Reshaping a nanobody against a bacterial KH domain-containing protein

A site built largely from β-strands, with oily and charged side chains close together, poses a chemical problem: a binder must displace water from the oily parts without leaving polar groups buried and unpaired. Here a 120-residue nanobody faced such a site on a bacterial KH domain-containing protein. All structures were predicted, and every verdict on binding came from scoring their interfaces, with nothing measured.

Target sequence: MDVEKLIRDIVNPLVDNKDAIMIRQMPSGEENEVIMLVIGESNDIARLIGRGGSVADSIRKVVSVAGKLNDKRIRIKFESFESANLE

Starting nanobody: DVQLVESGGGLVQPGGSLRLSCAASGDISGIWIVGWYRQAPGKQRELVATIFDDDLTNYADSVKGRFTISRDNAKNTVYLQMNSLRPEDTAVYYCNALKRLDGGRNRQYWGQGTLVTVSS

Predicted structure:
């Protein structure tokens, strides 16, 4: 299972600037745990989190099913960056 | 606090190559992602390539196989090797760095840009 591709396929339709979305797997201090970091522009990350975290929770539930099939616990973290003032 | 200076832009023929450099100075502790963006006239800025502090790299589909991002930690410099250049690669190329803050937030720093023109 390509967890990065799964997350990207879920996230891309929900954001305005999919080309600025960075996804990386981070090592975890625990066995059988994978941390997937999703970084994007502030407005896009706010949308991925949703009101009261509801969108993020749904994304986590879908990805959790894929993790169980591969005997892994997948955690998703969202980070943002401020939009730059270019021009 | 952080300064980024790009260099290496210029005029090149289609099929040619250029290597861009981004030198970082100042309070660079905490920078963990460096990337290249580009903006052609009349178009939106787009992310071209990123490199993380552990050398993980990502590329835009439009440049995969042609561009390579790399880092020299001794010089605090990130490079973008651009091969097989095409007219549509013409743009101002900007170096971007993310400095980690608390709470899953990052502060962006930008260079002034370097012009790349690909023309026959």
């Amino acid at each position: 299972m390509d967890v990065e591709k799964l997350i990207r396929d879920i996230v891309n339709p929900l954001v305005d600037n999919k080309d600025a979305i960075m996804i990386r797997q981070m090592p975890s201090g625990e066995e059988n745990e994978v941390i997937m970091l999703v970084i994007g522009e502030s407005n896009d990350i706010a949308r991925l989190i949703g009101r009261g975290g509801s969108v993020a929770d749904s994304i986590r539930k879908v990805v959790s099913v894929a993790g169980k099939l591969n005997d892994k616990r997948i955690r998703i973290k969202f980070e943002s960056f401020e939009s730059a003032n270019l021009e | 606090d952080v300064q980024l200076v790009e260099s290496g832009g210029g005029l090149v023929q289609p099929g040619g190559s250029l290597r861009l450099s981004c030198a970082a100075s100042g309070d660079i502790s905490g920078i963990w992602i460096v990337g290249w963006y580009r903006q052609a006239p009349g178009k939106q800025r787009e992310l071209v390539a990123t490199i993380f502090d552990d050398d993980l790299t990502n590329y835009a589909d439009s440049v995969k196989g042609r561009f390579t991002i790399s880092r020299d930690n001794a010089k605090n410099t990130v490079y973008l090797q651009m091969n097989s250049l095409r007219p549509e690669d013409t743009a101002v190329y900007y170096c971007n760095a993310l400095k980690r803050l608390d709470g899953g937030r990052n502060r962006q720093y930008w260079g002034q840009g370097t012009l790349v023109t690909v023309s026959s």

Residues are numbered sequentially along each chain, without an antibody numbering scheme. Every mutation was in one of the nanobody's three binding loops, CDR1 to CDR3. Each mutant was made from, and compared with, the best design so far, called the parent.

Mutant 1. p.Thr50Asn/p.Leu98Phe changed CDR2 and CDR3 of the starting design, which could not be placed reliably on the target and so had no assignable contacts. Predicted binding was essentially unchanged. The mutant's placement was also uncertain, and neither mutation was kept.

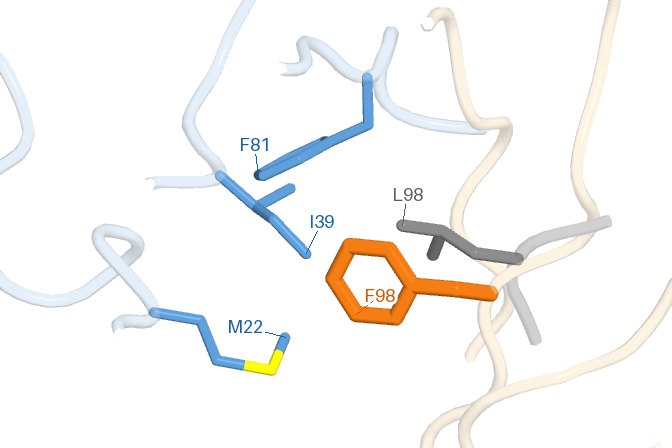
Close-up of p.Leu98Phe with target Met22, Ile39 and Phe81; in all close-ups the old side chain is gray, the new one orange and the target blue. Only one of the repeated predictions is pictured each time, with dashes for its possible hydrogen bonds; the discussion ignores those that don't recur across predictions.

Mutant 2. p.Phe52Trp/p.Gly104Ala enlarged a CDR2 aromatic and added a methyl group in CDR3, again with no known contacts to start from. Predicted binding was greatly improved, and this became the parent. A defined complex emerged: Trp52 lay against target Arg24, Leu37 and Ile39, while Ala104 touched target Glu79 and formed a backbone hydrogen bond with target Ser80. The broad indole may cover the oily patch better, and alanine may steady the loop, but their contributions could not be separated.

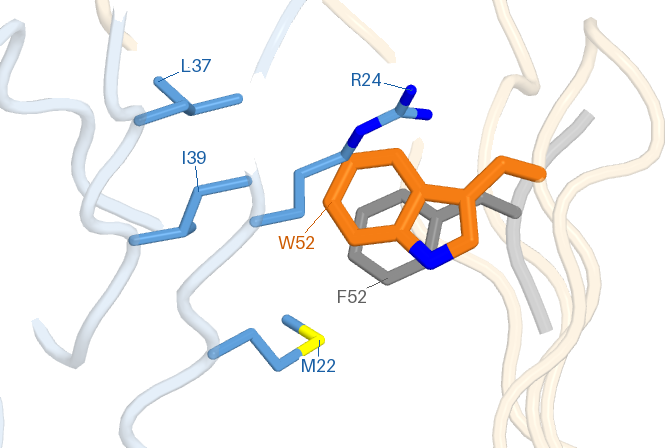
p.Phe52Trp with target Met22, Arg24, Leu37 and Ile39.

Mutant 3. p.Arg107Leu replaced a CDR3 arginine that rested on target Ala84. The mutant was superior by the score and was carried forward. Leucine kept that contact, although binder Gln108 lost a hydrogen bond to target Ser83. A compact nonpolar side chain plausibly suited alanine's methyl group better than a long, charged one.

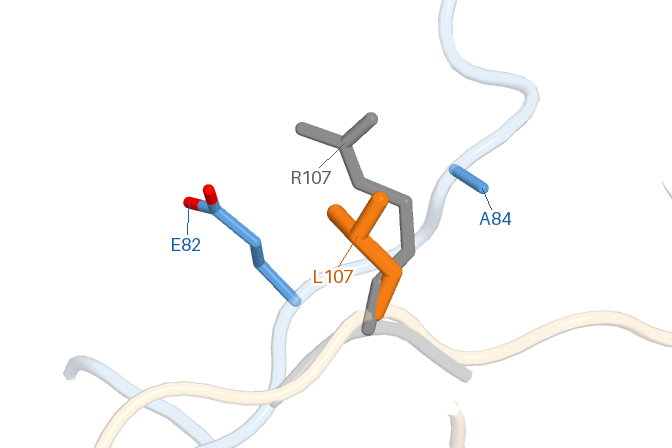
p.Arg107Leu with target Glu82 and Ala84.

Mutant 4. p.Asp54Met/p.Leu107Arg altered CDR2 Asp54, which formed a salt bridge with target Arg24, and Leu107, which contacted target Ala84. Predicted binding was sharply reduced. Met54 only grazed target Pro27. Arg107 paired with target Glu82, binder Trp52 reached target Met26, and binder Asn58 hydrogen-bonded to target Arg24, yet these did not compensate. Undoing the previous gain and losing the aspartate's charge probably both hurt.

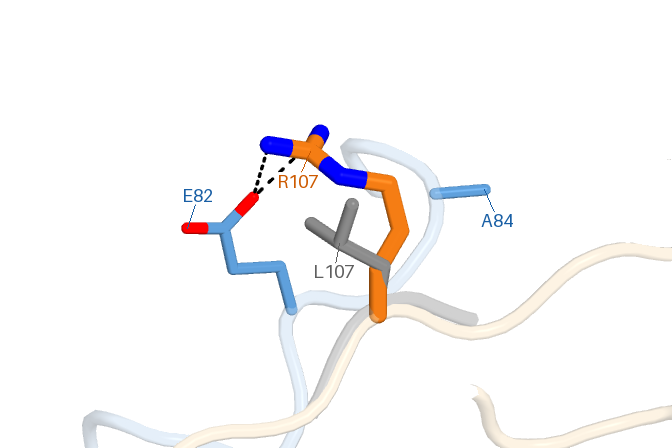
p.Leu107Arg with target Glu82 and Ala84.

Mutant 5. p.Asp54Tyr/p.Gln108Trp put aromatics in place of the aspartate paired with target Arg24 and of CDR3 Gln108, which lay on target Phe81 and made backbone hydrogen bonds with target Glu82 and Ala84. The result was far inferior by the score, with no dependable binding geometry. Lost charge pairing, added bulk or both could have been responsible.

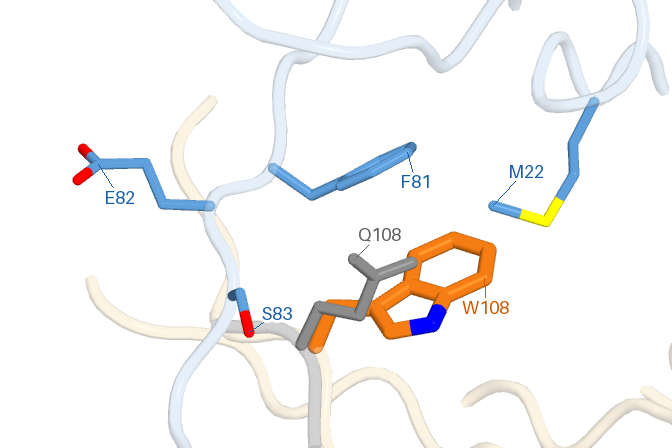
p.Gln108Trp with target Met22, Phe81, Glu82 and Ser83.

Mutant 6. p.Val34Met lengthened a CDR1 residue that had no persistent contact with the target. Predicted binding stayed about the same, and the parent was retained. Methionine made no lasting contact either, suggesting that this position lay outside the interface.

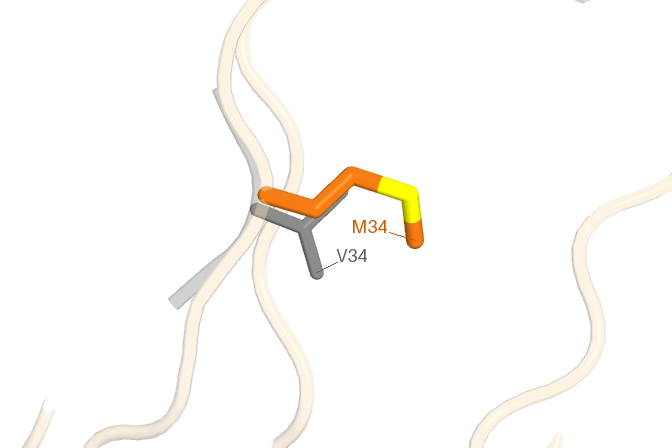
p.Val34Met, with no target residue near enough to draw.

Mutant 7. p.Ala104Tyr/p.Leu107Phe enlarged two CDR3 residues: Ala104, which touched target Glu79 and bonded to the Ser80 backbone, and Leu107, on target Ala84. Predicted binding was greatly reduced. Tyr104 kept the backbone bond but lost the Glu79 contact, while Phe107 touched target Glu82 as well as Ala84. One or both rings may have been too bulky for this stretch.

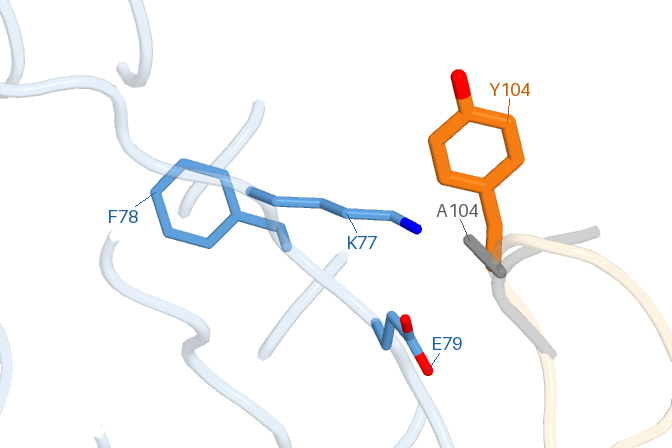
p.Ala104Tyr with target Lys77, Phe78 and Glu79.

Mutant 8. p.Ile33Met changed a CDR1 residue that only brushed target Met22 and Ile39. By the score, the mutant was far inferior. Met33 settled against Met22, but its neighbours rearranged. Binder Trp32 traded target Glu79 for Met26, binder Trp52 left target Leu37, and binder Glu46 came close to the like-charged target Asp19. Isoleucine's branched shape may have helped hold the surrounding side chains in place.

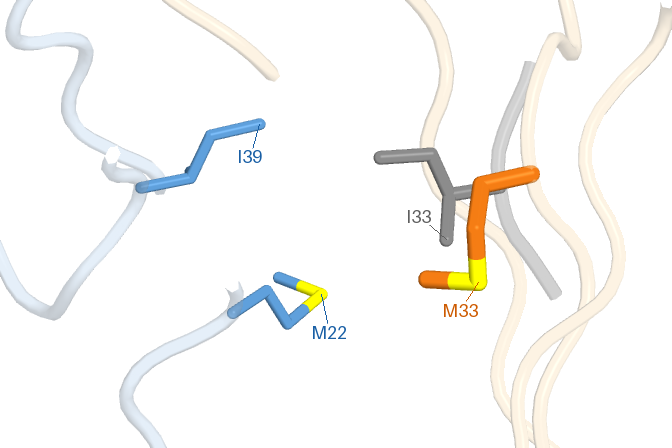
p.Ile33Met with target Met22 and Ile39.

Mutant 9. p.Leu98Phe/p.Asp102Arg changed CDR3 Leu98, which lay against target Met22 and Phe81, and Asp102, which had no regular target partner. Predicted binding was improved, and both mutations passed into the new parent. Phe98 kept leucine's partners, and Arg102 likewise made no stable contact. The ring may have fitted the oily surface better, or the charge reversal may have suited the acidic target from a distance. Neither was tested alone, and Phe98 had brought no evident gain in mutant 1, which lacked a defined complex.

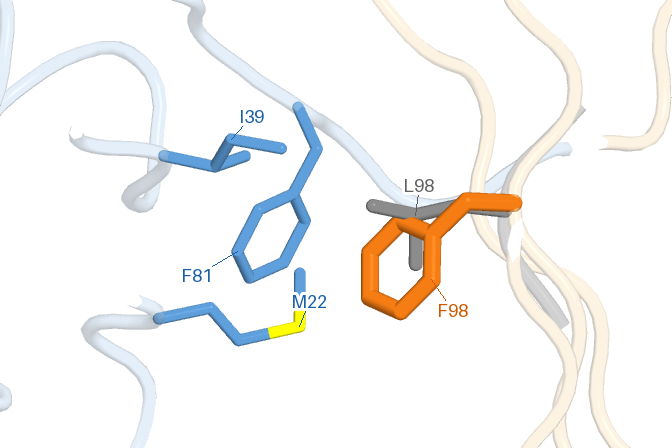
p.Leu98Phe with target Met22, Ile39 and Phe81.

Mutant 10. p.Asp54Asn/p.Phe98Arg neutralized the partner of target Arg24 and put a charge in place of the ring on target Met22 and Phe81. A large reduction in predicted binding followed, and the nanobody could no longer be positioned with confidence. Asparagine cannot form a salt bridge, and arginine is costly to bury among nonpolar groups, so either could explain the loss.

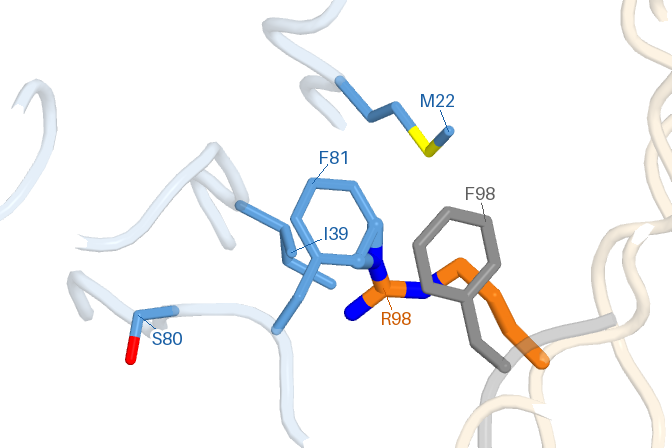
p.Phe98Arg with target Met22, Ile39, Ser80 and Phe81.

Mutant 11. p.Arg105His/p.Asn106His changed adjacent CDR3 residues. Arg105 only skimmed target Ser80, whereas Asn106 hydrogen-bonded to target Glu79, bonded to the backbone of Ser80 and Glu82, and rested on Phe81. This mutant was far inferior by the score and yielded no reliable complex. Disruption of the asparagine's network seemed the likelier cause, although it was not isolated.

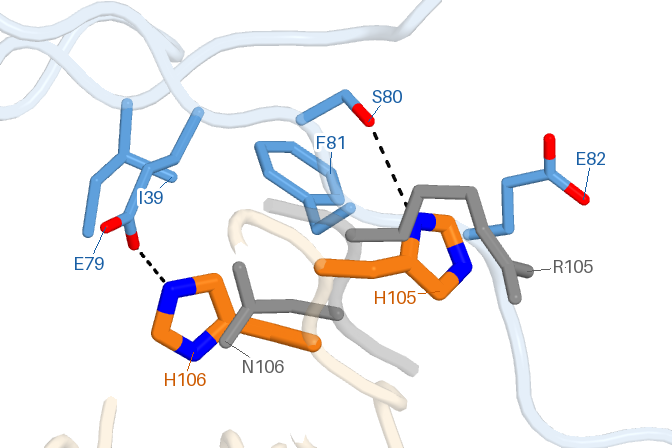
p.Arg105His/p.Asn106His with target Ile39, Glu79, Ser80, Phe81 and Glu82.

Mutant 12. p.Ile33Val trimmed one carbon from a residue that, in this parent, sat against target Met22. Predicted binding was strongly reduced. Valine scarcely reached Met22, and a new contact between binder Phe98 and target Ile39 did not make up for it. Together with mutant 8, this suggested that the position needed both isoleucine's length and its branching.

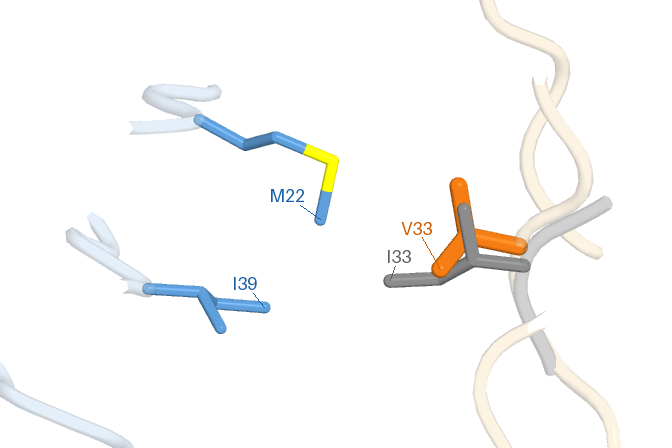
p.Ile33Val with target Met22 and Ile39.

Mutant 13. p.Leu56Thr/p.Ala104Lys replaced CDR2 Leu56, which leaned on target Arg24, and Ala104, beside target Glu79 and Ser80. The pair proved far inferior by the score. Thr56 stayed against Arg24 and added a hydrogen bond, while Lys104 kept alanine's contacts without forming a salt bridge. Binder Leu107 gained target Glu82, but binder Trp52 lost target Ile39. Poorer hydrophobic cover or extra length at position 104 may have outweighed the gains.

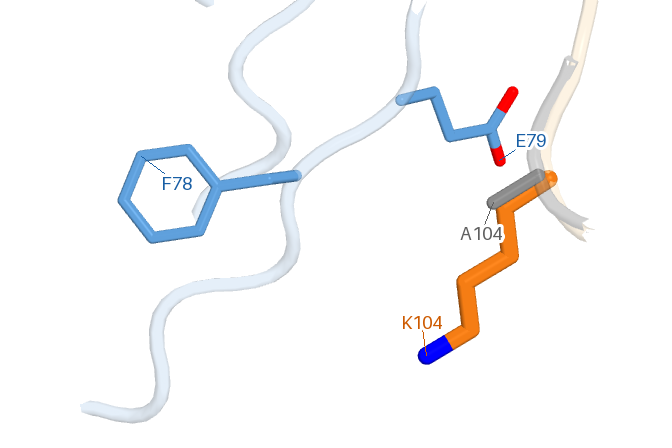
p.Ala104Lys with target Phe78 and Glu79.

Mutant 14. p.Asp54Gln/p.Leu56Phe altered two CDR2 partners of target Arg24, one ionic and one nonpolar. Predicted binding was reduced. Phe56 remained on Arg24, but Gln54 made only a glancing contact with target Pro27. Binder Trp52 gained target Met22 as binder Ile33 lost it. The ring apparently could not offset the missing salt bridge.

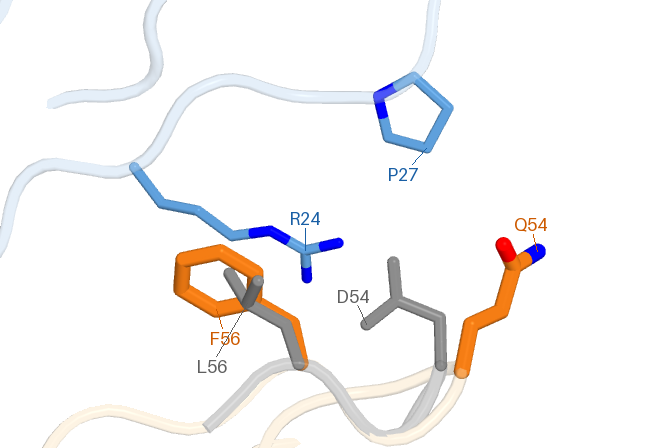
p.Asp54Gln/p.Leu56Phe with target Arg24 and Pro27.

Mutant 15. p.Asp54Gly/p.Leu56Val shrank those same partners of target Arg24. The mutant was inferior by the score. The nanobody bound differently in the model, with neither new residue holding on to the target, which fitted a role for the original pair in anchoring CDR2.

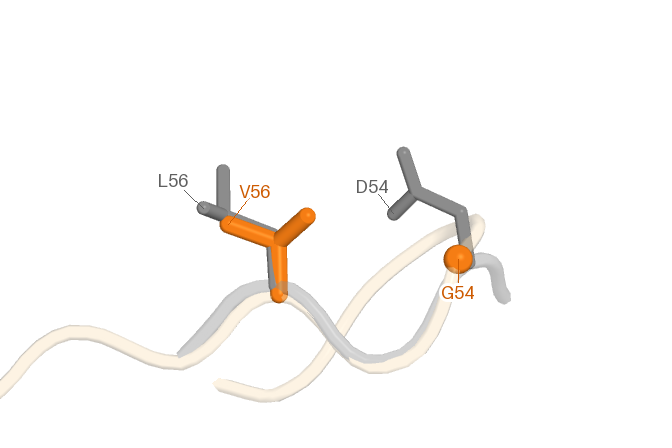
p.Asp54Gly/p.Leu56Val, with the old binder overlaid on the new pose and no target residue near enough to draw.

Mutant 16. p.Ala104Leu enlarged the alanine that touched target Glu79 and bonded to the Ser80 backbone. This single mutation greatly reduced predicted binding. Both contacts survived, and target Glu82 even gained a salt bridge with binder Arg105 and a contact with binder Leu107. The contacts therefore did not explain the loss, though the tyrosine and lysine mutants also pointed to a preference for a small residue here.

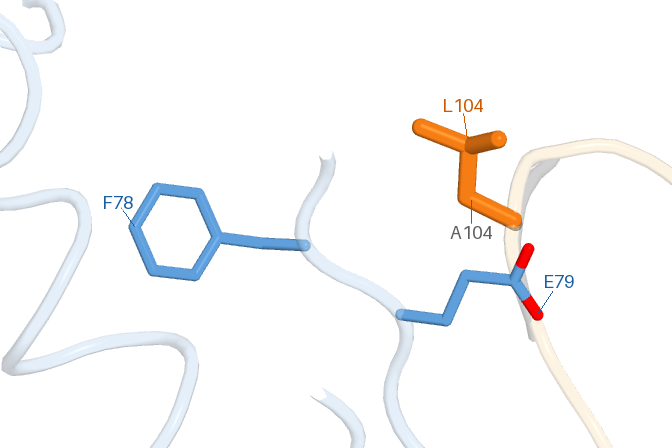
p.Ala104Leu with target Phe78 and Glu79.

Mutant 17. p.Arg105Lys/p.Leu107Pro changed the arginine at the fringe of target Ser80 and the leucine on target Ala84. Predicted binding was much reduced, and the nanobody shifted. Lys105 lightly touched target Glu79 and Ser83, and Pro107 had no consistent partner. Binder Ala104 lost its hold on target Glu79 and Ser80, binder Trp52 left target Leu37, and binder Glu46 and Leu47 met target Asp19. Proline, with its constrained backbone, may have distorted the stretch of CDR3 that paired with the target.

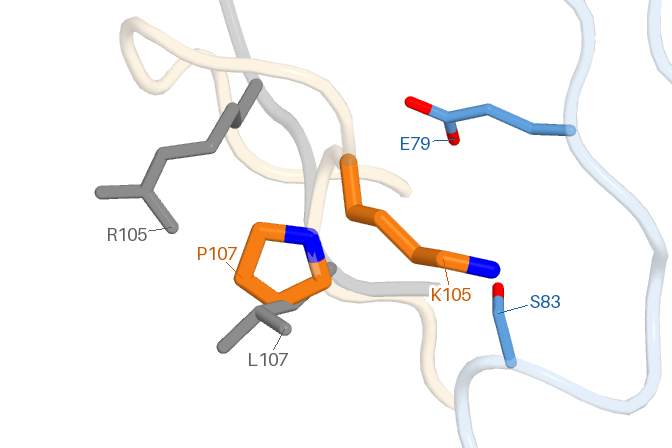
p.Arg105Lys/p.Leu107Pro with target Glu79 and Ser83, the old binder overlaid on the new pose.

Mutant 18. p.Asn106Tyr/p.Leu107Lys replaced the asparagine engaged with target Glu79 through Glu82 and the leucine against target Ala84. By the score it was far inferior, and its placement became uncertain. Tyrosine probably could not reproduce asparagine's short-range hydrogen bonding, and lysine returned a charge to a position where leucine had outperformed arginine.

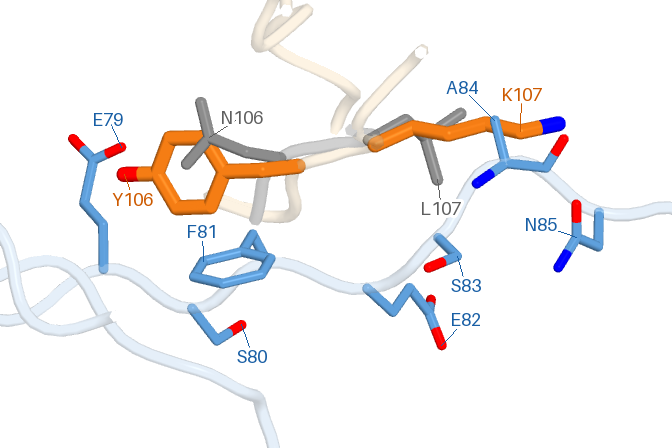
p.Asn106Tyr/p.Leu107Lys overlaid on the parent's pose, with target Glu79 through Asn85.

Mutant 19. p.Arg105Asn/p.Gln108Trp changed the arginine that grazed target Ser80 and the glutamine that lay on target Phe81 and bonded to the backbone of Glu82 and Ala84. Predicted binding was severely reduced. In a different binding arrangement, Asn105 had no steady partner, while Trp108 lay against target Met22, Ile39 and Phe81 without glutamine's backbone bonds. The indole may have claimed the oily patch at the expense of the original fit.

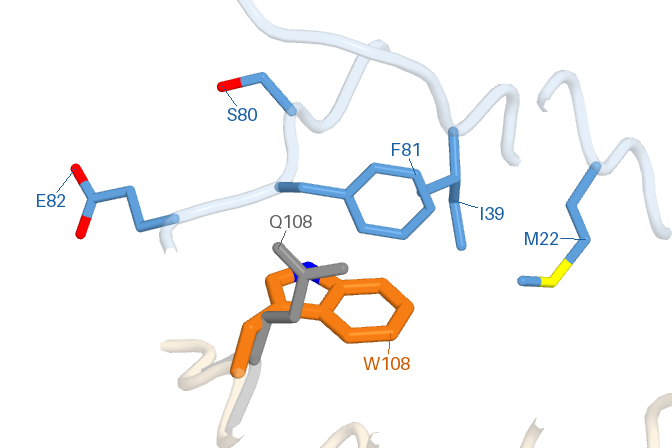
p.Gln108Trp with target Met22, Ile39, Ser80, Phe81 and Glu82, the old binder overlaid on the new pose.

The best design overall was mutant 9, carrying p.Phe52Trp/p.Leu98Phe/p.Asp102Arg/p.Gly104Ala/p.Arg107Leu. It was far superior to the start by the score, and its interface was predicted with confidence.

Final nanobody: DVQLVESGGGLVQPGGSLRLSCAASGDISGIWIVGWYRQAPGKQRELVATIWDDDLTNYADSVKGRFTISRDNAKNTVYLQMNSLRPEDTAVYYCNAFKRLRGARNLQYWGQGTLVTVSS

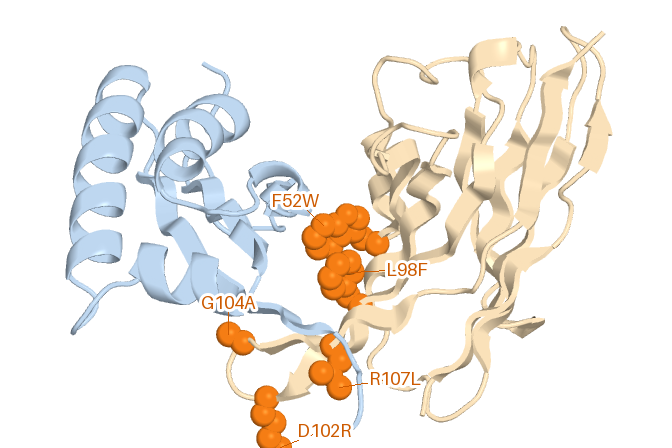
The final complex, with the target pale blue, the binder pale orange and side chains that differ from the start as orange spheres.

The predictions favored a binder that did three things. First, it covered the target's oily patch with well-fitted nonpolar side chains: Trp32 and Trp52 on target Leu37 and Ile39, Ile33 on target Met22, and Phe98 on target Met22 and Phe81. Second, it met the target's charges, with Asp54 pairing with target Arg24, Trp52 and Leu56 flanking that arginine, and Arg100 pairing with target Glu79. Third, it laid CDR3 along the target strand from Glu79 to Ala84. A small Ala104 and polar Asn106 and Gln108 supplied backbone hydrogen bonds there, while Leu107 and Tyr109 covered target Ala84.

The predictions disfavored enlarging binder Ala104, swapping Ile33 for even a similar residue, and restoring arginine at 107. Every mutant that replaced Asp54, Asn106 or Gln108 also fared worse, although each carried a second mutation. New contacts alone were a poor guide, since several mutants gained a hydrogen bond or salt bridge while their predicted binding was reduced.